User: A leucine lies among several arginines on one helix of my target, the putative metal-dependent hydrolase A7975_01585 from Bacillales. I want to understand how a 91-residue minibinder fits against that surface.

The target sequence, possibly a single domain, is: MELWSYPIGKFIREEHATEEQRRSWIQEIARFPARLRLTVQNLNEEQLLTPYRPGGWNVKQVVHHLADNDMNAFIRFKRALTEEAPLAGTYNEKLWAELNDYHETPIDTSLILIDSLHQRFVILLRQLTPDQFQRNFVSPTHGKMNLAAATQIYAWHGRHHAAQIDSLMERMGWDNGYHAFKNG

The starting binder is: DDEADEELAKLMRLLDQLVKLKKAGKATPQQKKLIKALQRVLRAFFDRNDNGHHRRRSKKSSSSEFASSFDDDSAEDYLELLAMIKEYESQ

A model of the two together, with the target as the first chain:
């Protein structure tokens, strides 16, 4: 059960990220919309409505959550770059996933939104200087966080949820050829 | 990286088109085989490139940025995919 919730393990922050590591995380963010489409676009409605674990979100909810997370992350980055350590808003992800638009919106709408947000996000990220990566926002739940750590978490967050879906697909035998993405 | 991203985009656009046909009940057996080949190669691509850690292994893939991190089996799958695409597009 724990492996179903964390198929690539829990997040482990890199304390001293190199420039090469940051470039790798940004490249992962750049390619994530394609990775997500590869994972979910061939699923039918019954598959989309299947929870990735007992009591967990179904695949459709995970996709819409990823779009909502992208919108919030993009705003947090832009505020951290233009304000001094701003207090970042939080939101109740669980209650958002129960709202009507999660149930009634086709996943392609959120896949398109993720594509568009990531295009702008990657343009922003690739021009950041080392000093800009050290700028902060304050998360009410996690405290002060710099943009280098946030870039790492954001790249991991996409992998994390895509891996939950891949693991579900493997367990259910919804096979599209190969094992789920296993690099964590 | 630009070459690899262009190839990724091209393969993903083809996959998207074929999946739409399959969901409409209009995919031929050839198109269904192409979907599976695309998925296999694309999953290998992400498996080799996702973890923020770059590993270069296959000599067969040295001529292509897209396939630069593929092992020998995945590099053969990619060459087979390219042949299948060429045949498909010749029709």
């Amino acid at each position: 059960m724990e492996l179903w919730s964390y198929p690539i393990g829990k997040f482990i922050r890199e304390e001293h990220a190199t420039e090469e590591q940051r470039r790798s995380w940004i490249q992962e963010i750049a390619r994530f919309p394609a990775r997500l489409r590869l994972t979910v676009q061939n699923l039918n409605e019954e598959q989309l409505l299947t929870p990735y674990r007992p009591g967990g979100w179904n695949v459709k909810q995970v996709v819409h959550h990823l779009a909502d997370n992208d919108m919030n992350a993009f705003i947090r980055f832009k505020r951290a770059l233009t304000e001094e350590a701003p207090l970042a808003g939080t939101y109740n992800e669980k209650l958002w996933a129960e709202l009507n638009d999660y149930h009634e919106t086709p996943i392609d709408t959120s896949l398109i939104l993720i594509d568009s947000l990531h295009q702008r996000f990657v343009i922003l990220l690739r021009q950041l200087t080392p000093d800009q990566f050290q700028r902060n926002f304050v998360s009410p739940t996690h405290g002060k966080m710099n943009l280098a750590a946030a870039t790492q978490i954001y790249a991991w967050h996409g992998r994390h949820h895509a891996a939950q879906i891949d693991s579900l697909m493997e367990r259910m035998g919804w096979d599209n050829g190969y094992h789920a993405f296993k690099n964590g | 990286d630009d070459e690899a991203d262009e190839e990724l985009a091209k393969l993903m656009r083809l996959l998207d088109q074929l999946v739409k046909l399959k969901k409409a009940g209009k995919a031929t057996p050839q198109q269904k085989k192409l979907i599976k080949a695309l998925q296999r190669v694309l999953r290998a691509f992400f498996d080799r490139n996702d973890n923020g850690h770059h590993r270069r292994r296959s000599k067969k893939s040295s001529s292509s940025e897209f396939a630069s991190s593929f092992d020998d089996d995945s590099a053969e799958d990619y060459l087979e995919l390219l042949a299948m695409i060429k045949e498909y597009e010749s029709q």

Model: The binder's first two helices lie across the target's Arg31, Leu38 and their neighbours. All the structures and binding effects here come from computation, not measurement. Each variant is compared with the reference, the best design so far.

User: Should Asp5→Trp be considered a downgrade from the starting design?

Model: Yes, a large predicted downgrade. Asp5, on the binder's first helix, forms a salt bridge with the target's Arg31. Tryptophan rests against target Ala30 and Arg31 but cannot pair with the charge, and binder Leu8 loses its contact with Arg31. Added bulk seems a poor substitute for the ion pair.

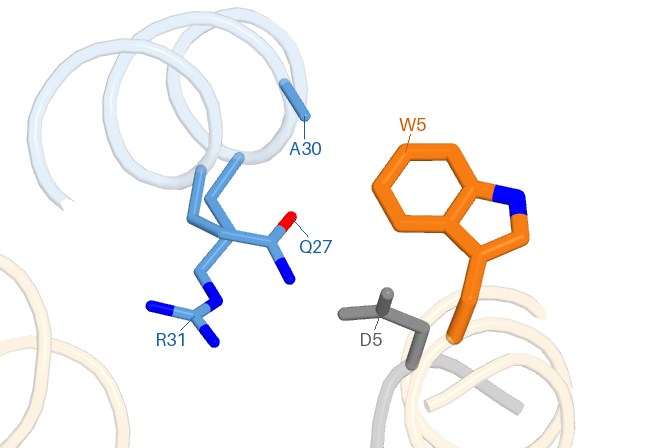
Asp5→Trp beside target Gln27, Ala30 and Arg31, with the old side chain gray, the new one orange and target residues blue. Each close-up shows one of several predicted models, with close polar atoms joined by dashes; some don't hold up in repeat predictions, and the text doesn't count them.

User: Does Phe45→Trp strengthen the binder's hold?

Model: No, predicted binding stays roughly where it was. At this position on the second helix, either ring lies against target Arg31. Aromatic faces suit arginine's flat guanidinium group, and the larger ring finds no new partner. Phe45 stays.

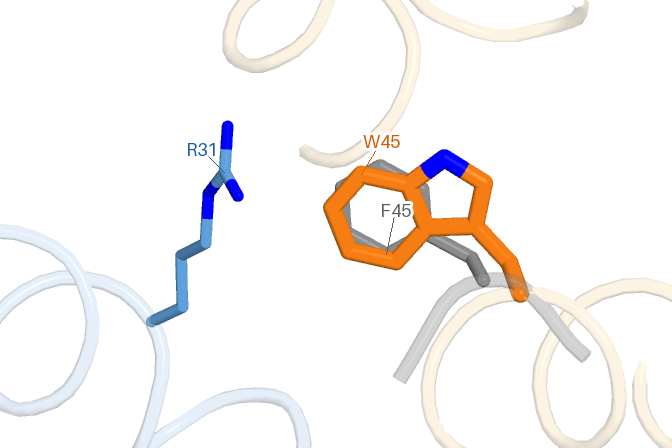
Phe45→Trp beside target Arg31.

User: Is a variant with Leu8→Ile and Arg40→Glu worth synthesizing for tighter binding?

Model: No, it is expected to bind far worse. Binder Leu8 sits against target Arg31, whereas isoleucine only grazes Arg31 and Ala34. On the second helix, Arg40 brushes target Tyr178, while glutamate meets Phe181, and binder Gln39 loses its contact with target Asn176. Looser packing around Arg31 is a plausible cause, but the two changes cannot be separated.

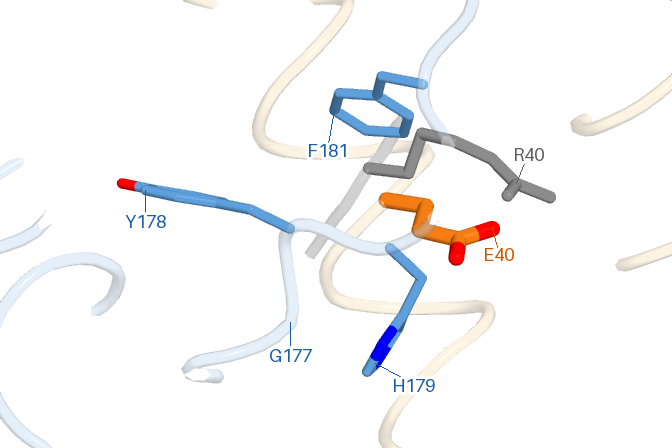
Arg40→Glu near target Gly177, Tyr178, His179 and Phe181.

User: Is Gln39→Arg together with Arg43→Phe an upgrade?

Model: Yes, a predicted upgrade, and it becomes the reference. Both positions are on the second helix. Gln39 rests against target Leu38 and Asn176, while arginine hydrogen-bonds to the backbone of both and touches Asn42. Arg43 contacts target Phe181, while phenylalanine settles against Leu38, Asn176 and Tyr178. A long hydrogen-bond donor and a nonpolar ring seem to suit the region where the target's helix meets its terminal loop, though neither change can take the credit alone.

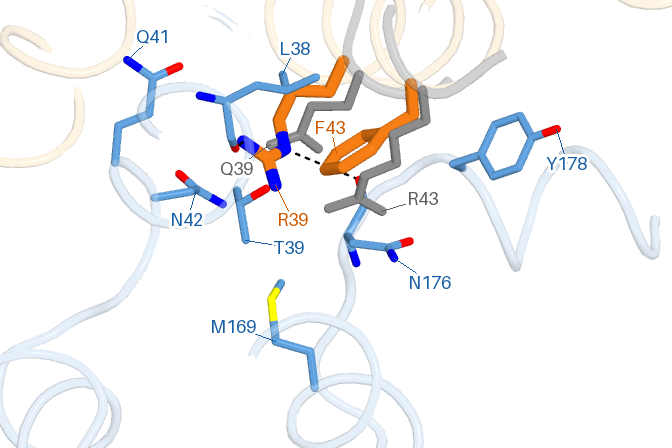
Gln39→Arg and Arg43→Phe among target Leu38, Asn42, Asn176 and Tyr178.

User: How would you describe the impact of Phe43→Tyr?

Model: Most likely negligible, according to the prediction. Tyrosine keeps the ring's contacts with target Leu38 and Tyr178 but loses Asn176, while binder Arg39 gains packing against Leu38. The hydroxyl appears tolerated without adding anything, so Phe43 remains.

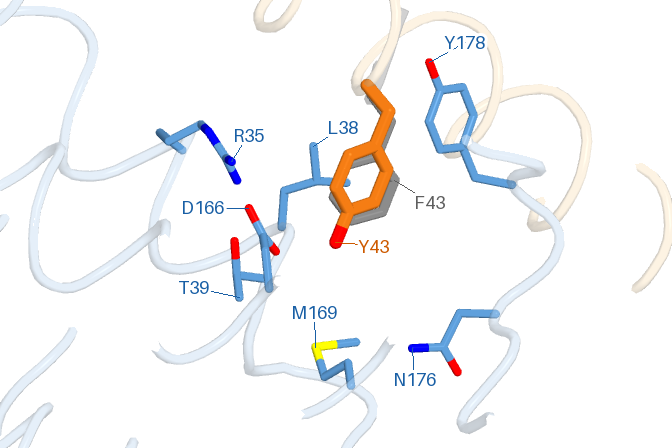
Phe43→Tyr near target Leu38, Asn176 and Tyr178.

User: Would Met12→Tyr be a step down from the reference?

Model: Yes, a large step down in predicted binding. Met12, on the first helix, fits against target Ala34, Arg37 and Leu38. Tyrosine keeps the first two and hydrogen-bonds to Arg37, but loses Leu38. Binder Arg39 gains a hydrogen bond to target Gln41, while binder Lys23 lets go of Asn42 and the Leu43 backbone. A rigid ring probably cannot follow this surface as flexible methionine does.

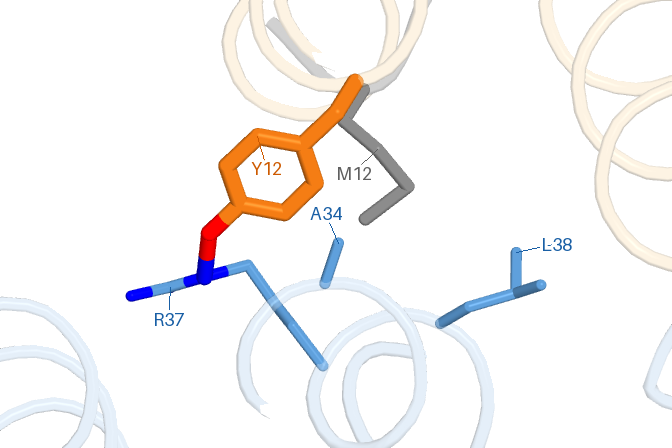
Met12→Tyr beside target Ala34, Arg37 and Leu38.

User: Do Asp73→Ala and Ser74→Ala together tighten binding?

Model: No, computed binding is about the same. Both sit on the binder's third helix and have no lasting contact with the target before or after. The reference is unchanged.

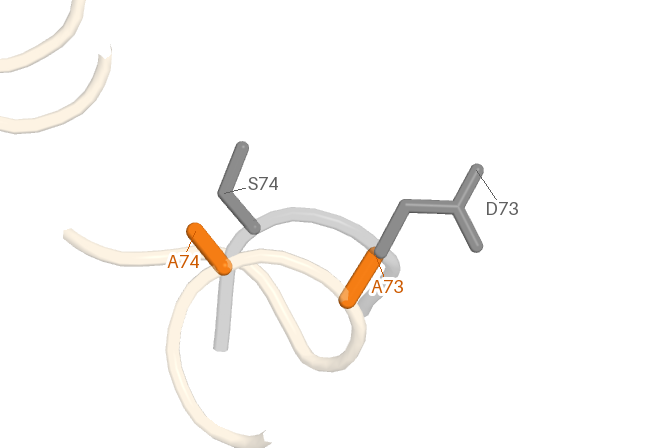
Asp73→Ala and Ser74→Ala, with no target residue close enough to be drawn.

User: Is Leu42→Ile worth making if I want higher affinity?

Model: No, it is predicted to bind worse. Either side chain on the second helix touches target Leu38, but with isoleucine, binder Met12 loses Leu38 and binder Arg39 loses target Asn42. The first helix gains salt bridges to target Arg126 and Asp108, although its Asp16 also nears the like-charged Asp108. Branching closer to the backbone may shift how the helices sit on the target.

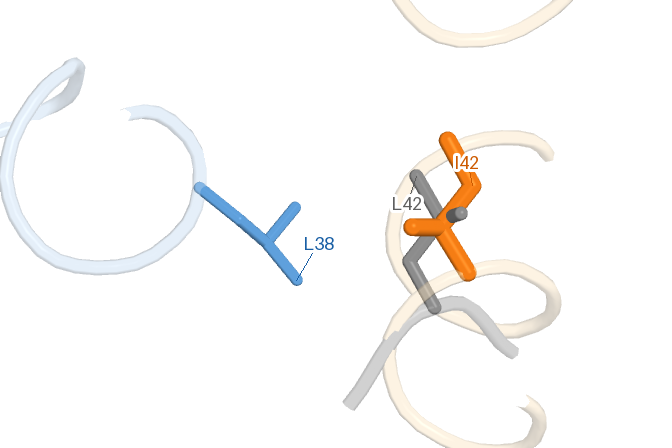
Leu42→Ile beside target Leu38.

User: Is Asp16→Thr an upgrade?

Model: Yes, the prediction makes it an upgrade and the new reference. Asp16, on the first helix, forms a salt bridge with target Arg37 and a hydrogen bond with Gln41. Threonine keeps only the hydrogen bond. Elsewhere, binder Arg39 gains packing against target Asn176, and binder Leu15 eases away from Gln41. These contacts do not clearly explain the gain. Threonine may be cheaper to bury than a carboxylate, or may simply fit the helix packing better.

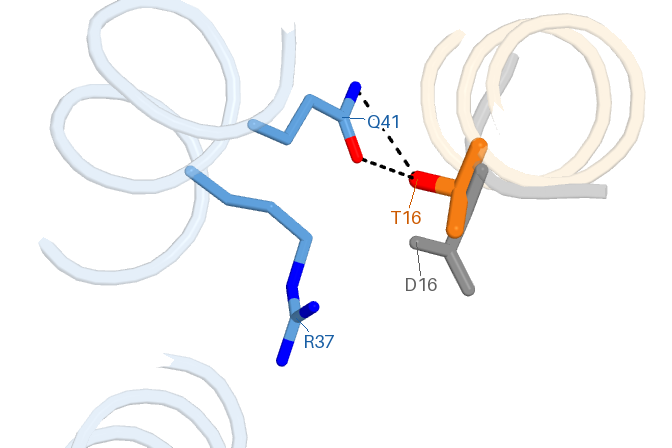
Asp16→Thr beside target Arg37 and Gln41.

User: What is the impact of Lys23→Ile combined with Asn49→Asp?

Model: Most likely negative, going by the prediction. Lys23, on the first helix, hydrogen-bonds to the backbone of target Gln41 and Leu43 and lies against Asn42. Isoleucine has no side-chain donor and only skims Gln41. Asn49, on the second helix, brushes target Arg31, while aspartate makes no stable contact. Binder Arg39 also trades target Asn176 for a salt bridge with Asp175. Losing the lysine's bonds is a reasonable suspect, but this pair does not isolate it.

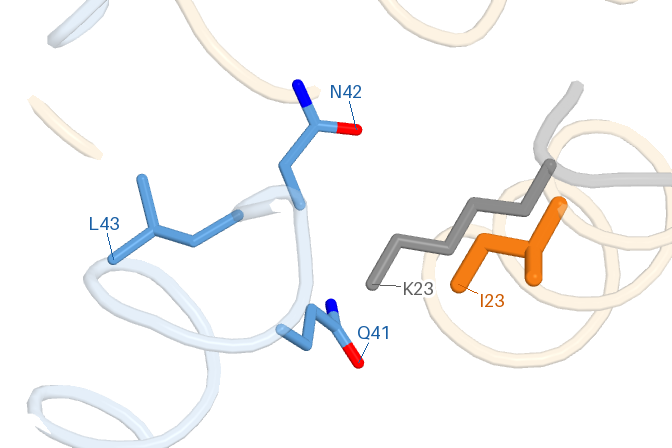
Lys23→Ile beside target Gln41, Asn42 and Leu43.

User: Should I count Leu15→Trp with Gly52→Ile as a downgrade?

Model: Yes, a modelled downgrade. Leu15, on the first helix, lightly touches target Leu38 and Gln41. Tryptophan presses against Leu38 and Asn42 and hydrogen-bonds to Gln41. Binder Val19 gains contact with Asn42, but binder Lys23 and Arg39 both lose it. Binder position 52, in a loop, stays clear of the target either way. The big ring may crowd its neighbours, or replacing glycine may strain the loop.

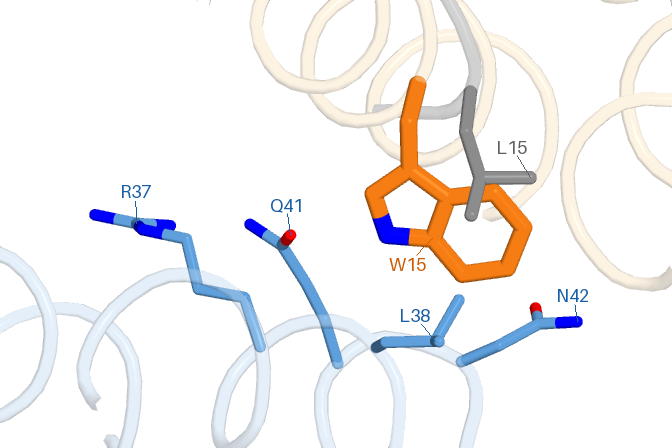
Leu15→Trp among target Arg37, Leu38, Gln41 and Asn42.

User: Does Arg55→Gln strengthen the interaction?

Model: No, predicted binding hardly moves. Neither side chain at this loop position engages the target consistently. Binder Arg39 loses its hydrogen bond and packing with target Asn176 at no evident cost, which suggests those contacts are dispensable. Arg55 stays.

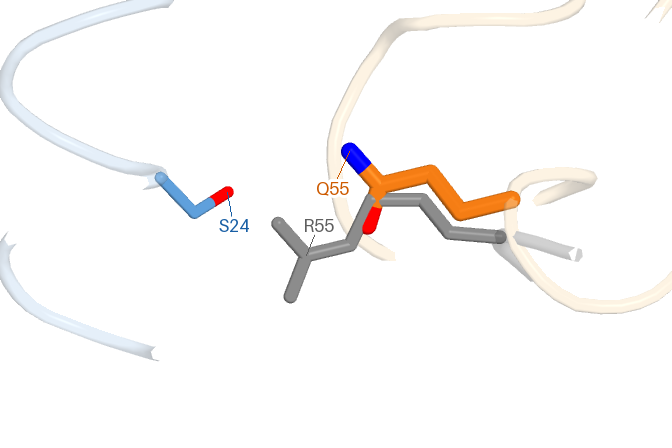
Arg55→Gln near target Ser24.

User: Would Phe43→His be worth synthesizing?

Model: No, it is expected to bind worse. Histidine keeps the contacts with target Leu38 and Tyr178 and exchanges Asn176 for Gly177. Tyrosine also loses Asn176 without a penalty, so that loss is unlikely to be the cause. More plausibly, the smaller, more polar ring covers this nonpolar patch less well than a six-membered one.

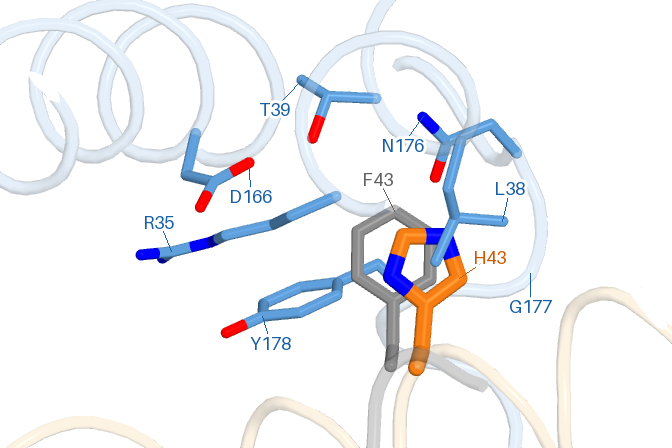
Phe43→His near target Leu38, Asn176, Gly177 and Tyr178.

User: Is Ala4→Ser an upgrade?

Model: No, the prediction makes it more of a sidegrade. Both small side chains, near the start of the first helix, only graze target Arg31. Binder Asp1 gains a salt bridge with Arg31, but an ion pair from a chain end, likely mobile and exposed, seems to add little. Ala4 remains.

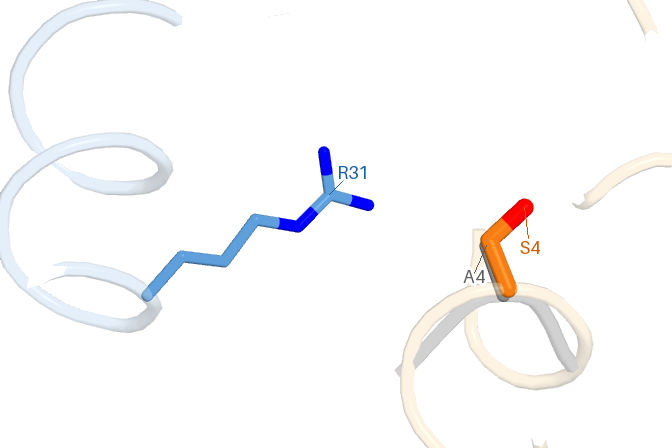
Ala4→Ser near target Arg31.

User: How would you describe the effect of Lys36→Arg?

Model: Negligible, most likely, as computed. Lys36, on the second helix, is just within reach of target Asp175, and arginine makes no persistent contact despite keeping the positive charge. Binder Arg39 again releases target Asn176 with little consequence. The change is not kept.

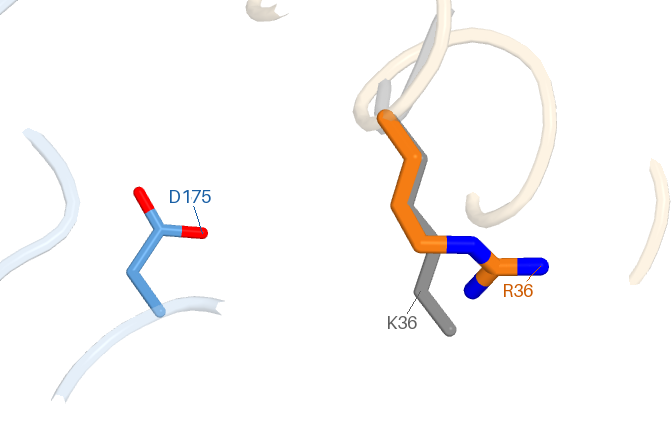
Lys36→Arg near target Asp175.

User: Which design is best overall, and what does this target want from a binder?

Model: The best carries Asp16→Thr, Gln39→Arg and Arg43→Phe. It is predicted to bind better than the start, with a confidently modelled interface.

Its sequence is: DDEADEELAKLMRLLTQLVKLKKAGKATPQQKKLIKALRRVLFAFFDRNDNGHHRRRSKKSSSSEFASSFDDDSAEDYLELLAMIKEYESQ

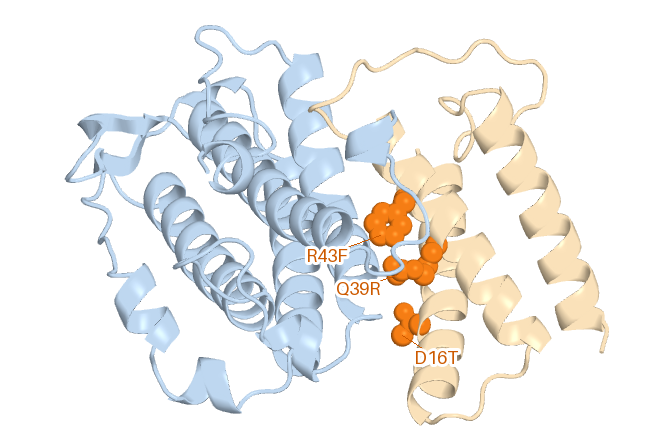
The whole final complex, with the target pale blue, the binder pale orange and the side chains that differ from the start as orange spheres.

The predictions favor a nonpolar cluster around target Leu38: flexible methionine at binder position 12, leucine at 42, and phenylalanine or tyrosine at 43, which also reaches target Tyr178. Binder Phe46 covers this helix too, though no variant tests it. At target Arg31, they favor an acidic partner at binder position 5, with Leu8 and an aromatic ring at 45 alongside.

Around target Gln41 and Asn42, they favor threonine over aspartate at binder position 16. Long donors that reach the target's backbone, Lys23 and Arg39, also appear useful, although the evidence for each comes from paired changes.

The predictions argue against tryptophan at binder position 5, tyrosine at 12, isoleucine at 42 and histidine at 43, and less certainly against extra bulk at 15. Changes at the fringe or away from the target offer little, and a new hydrogen bond or salt bridge is not expected to make up for disturbing the fit around target Leu38.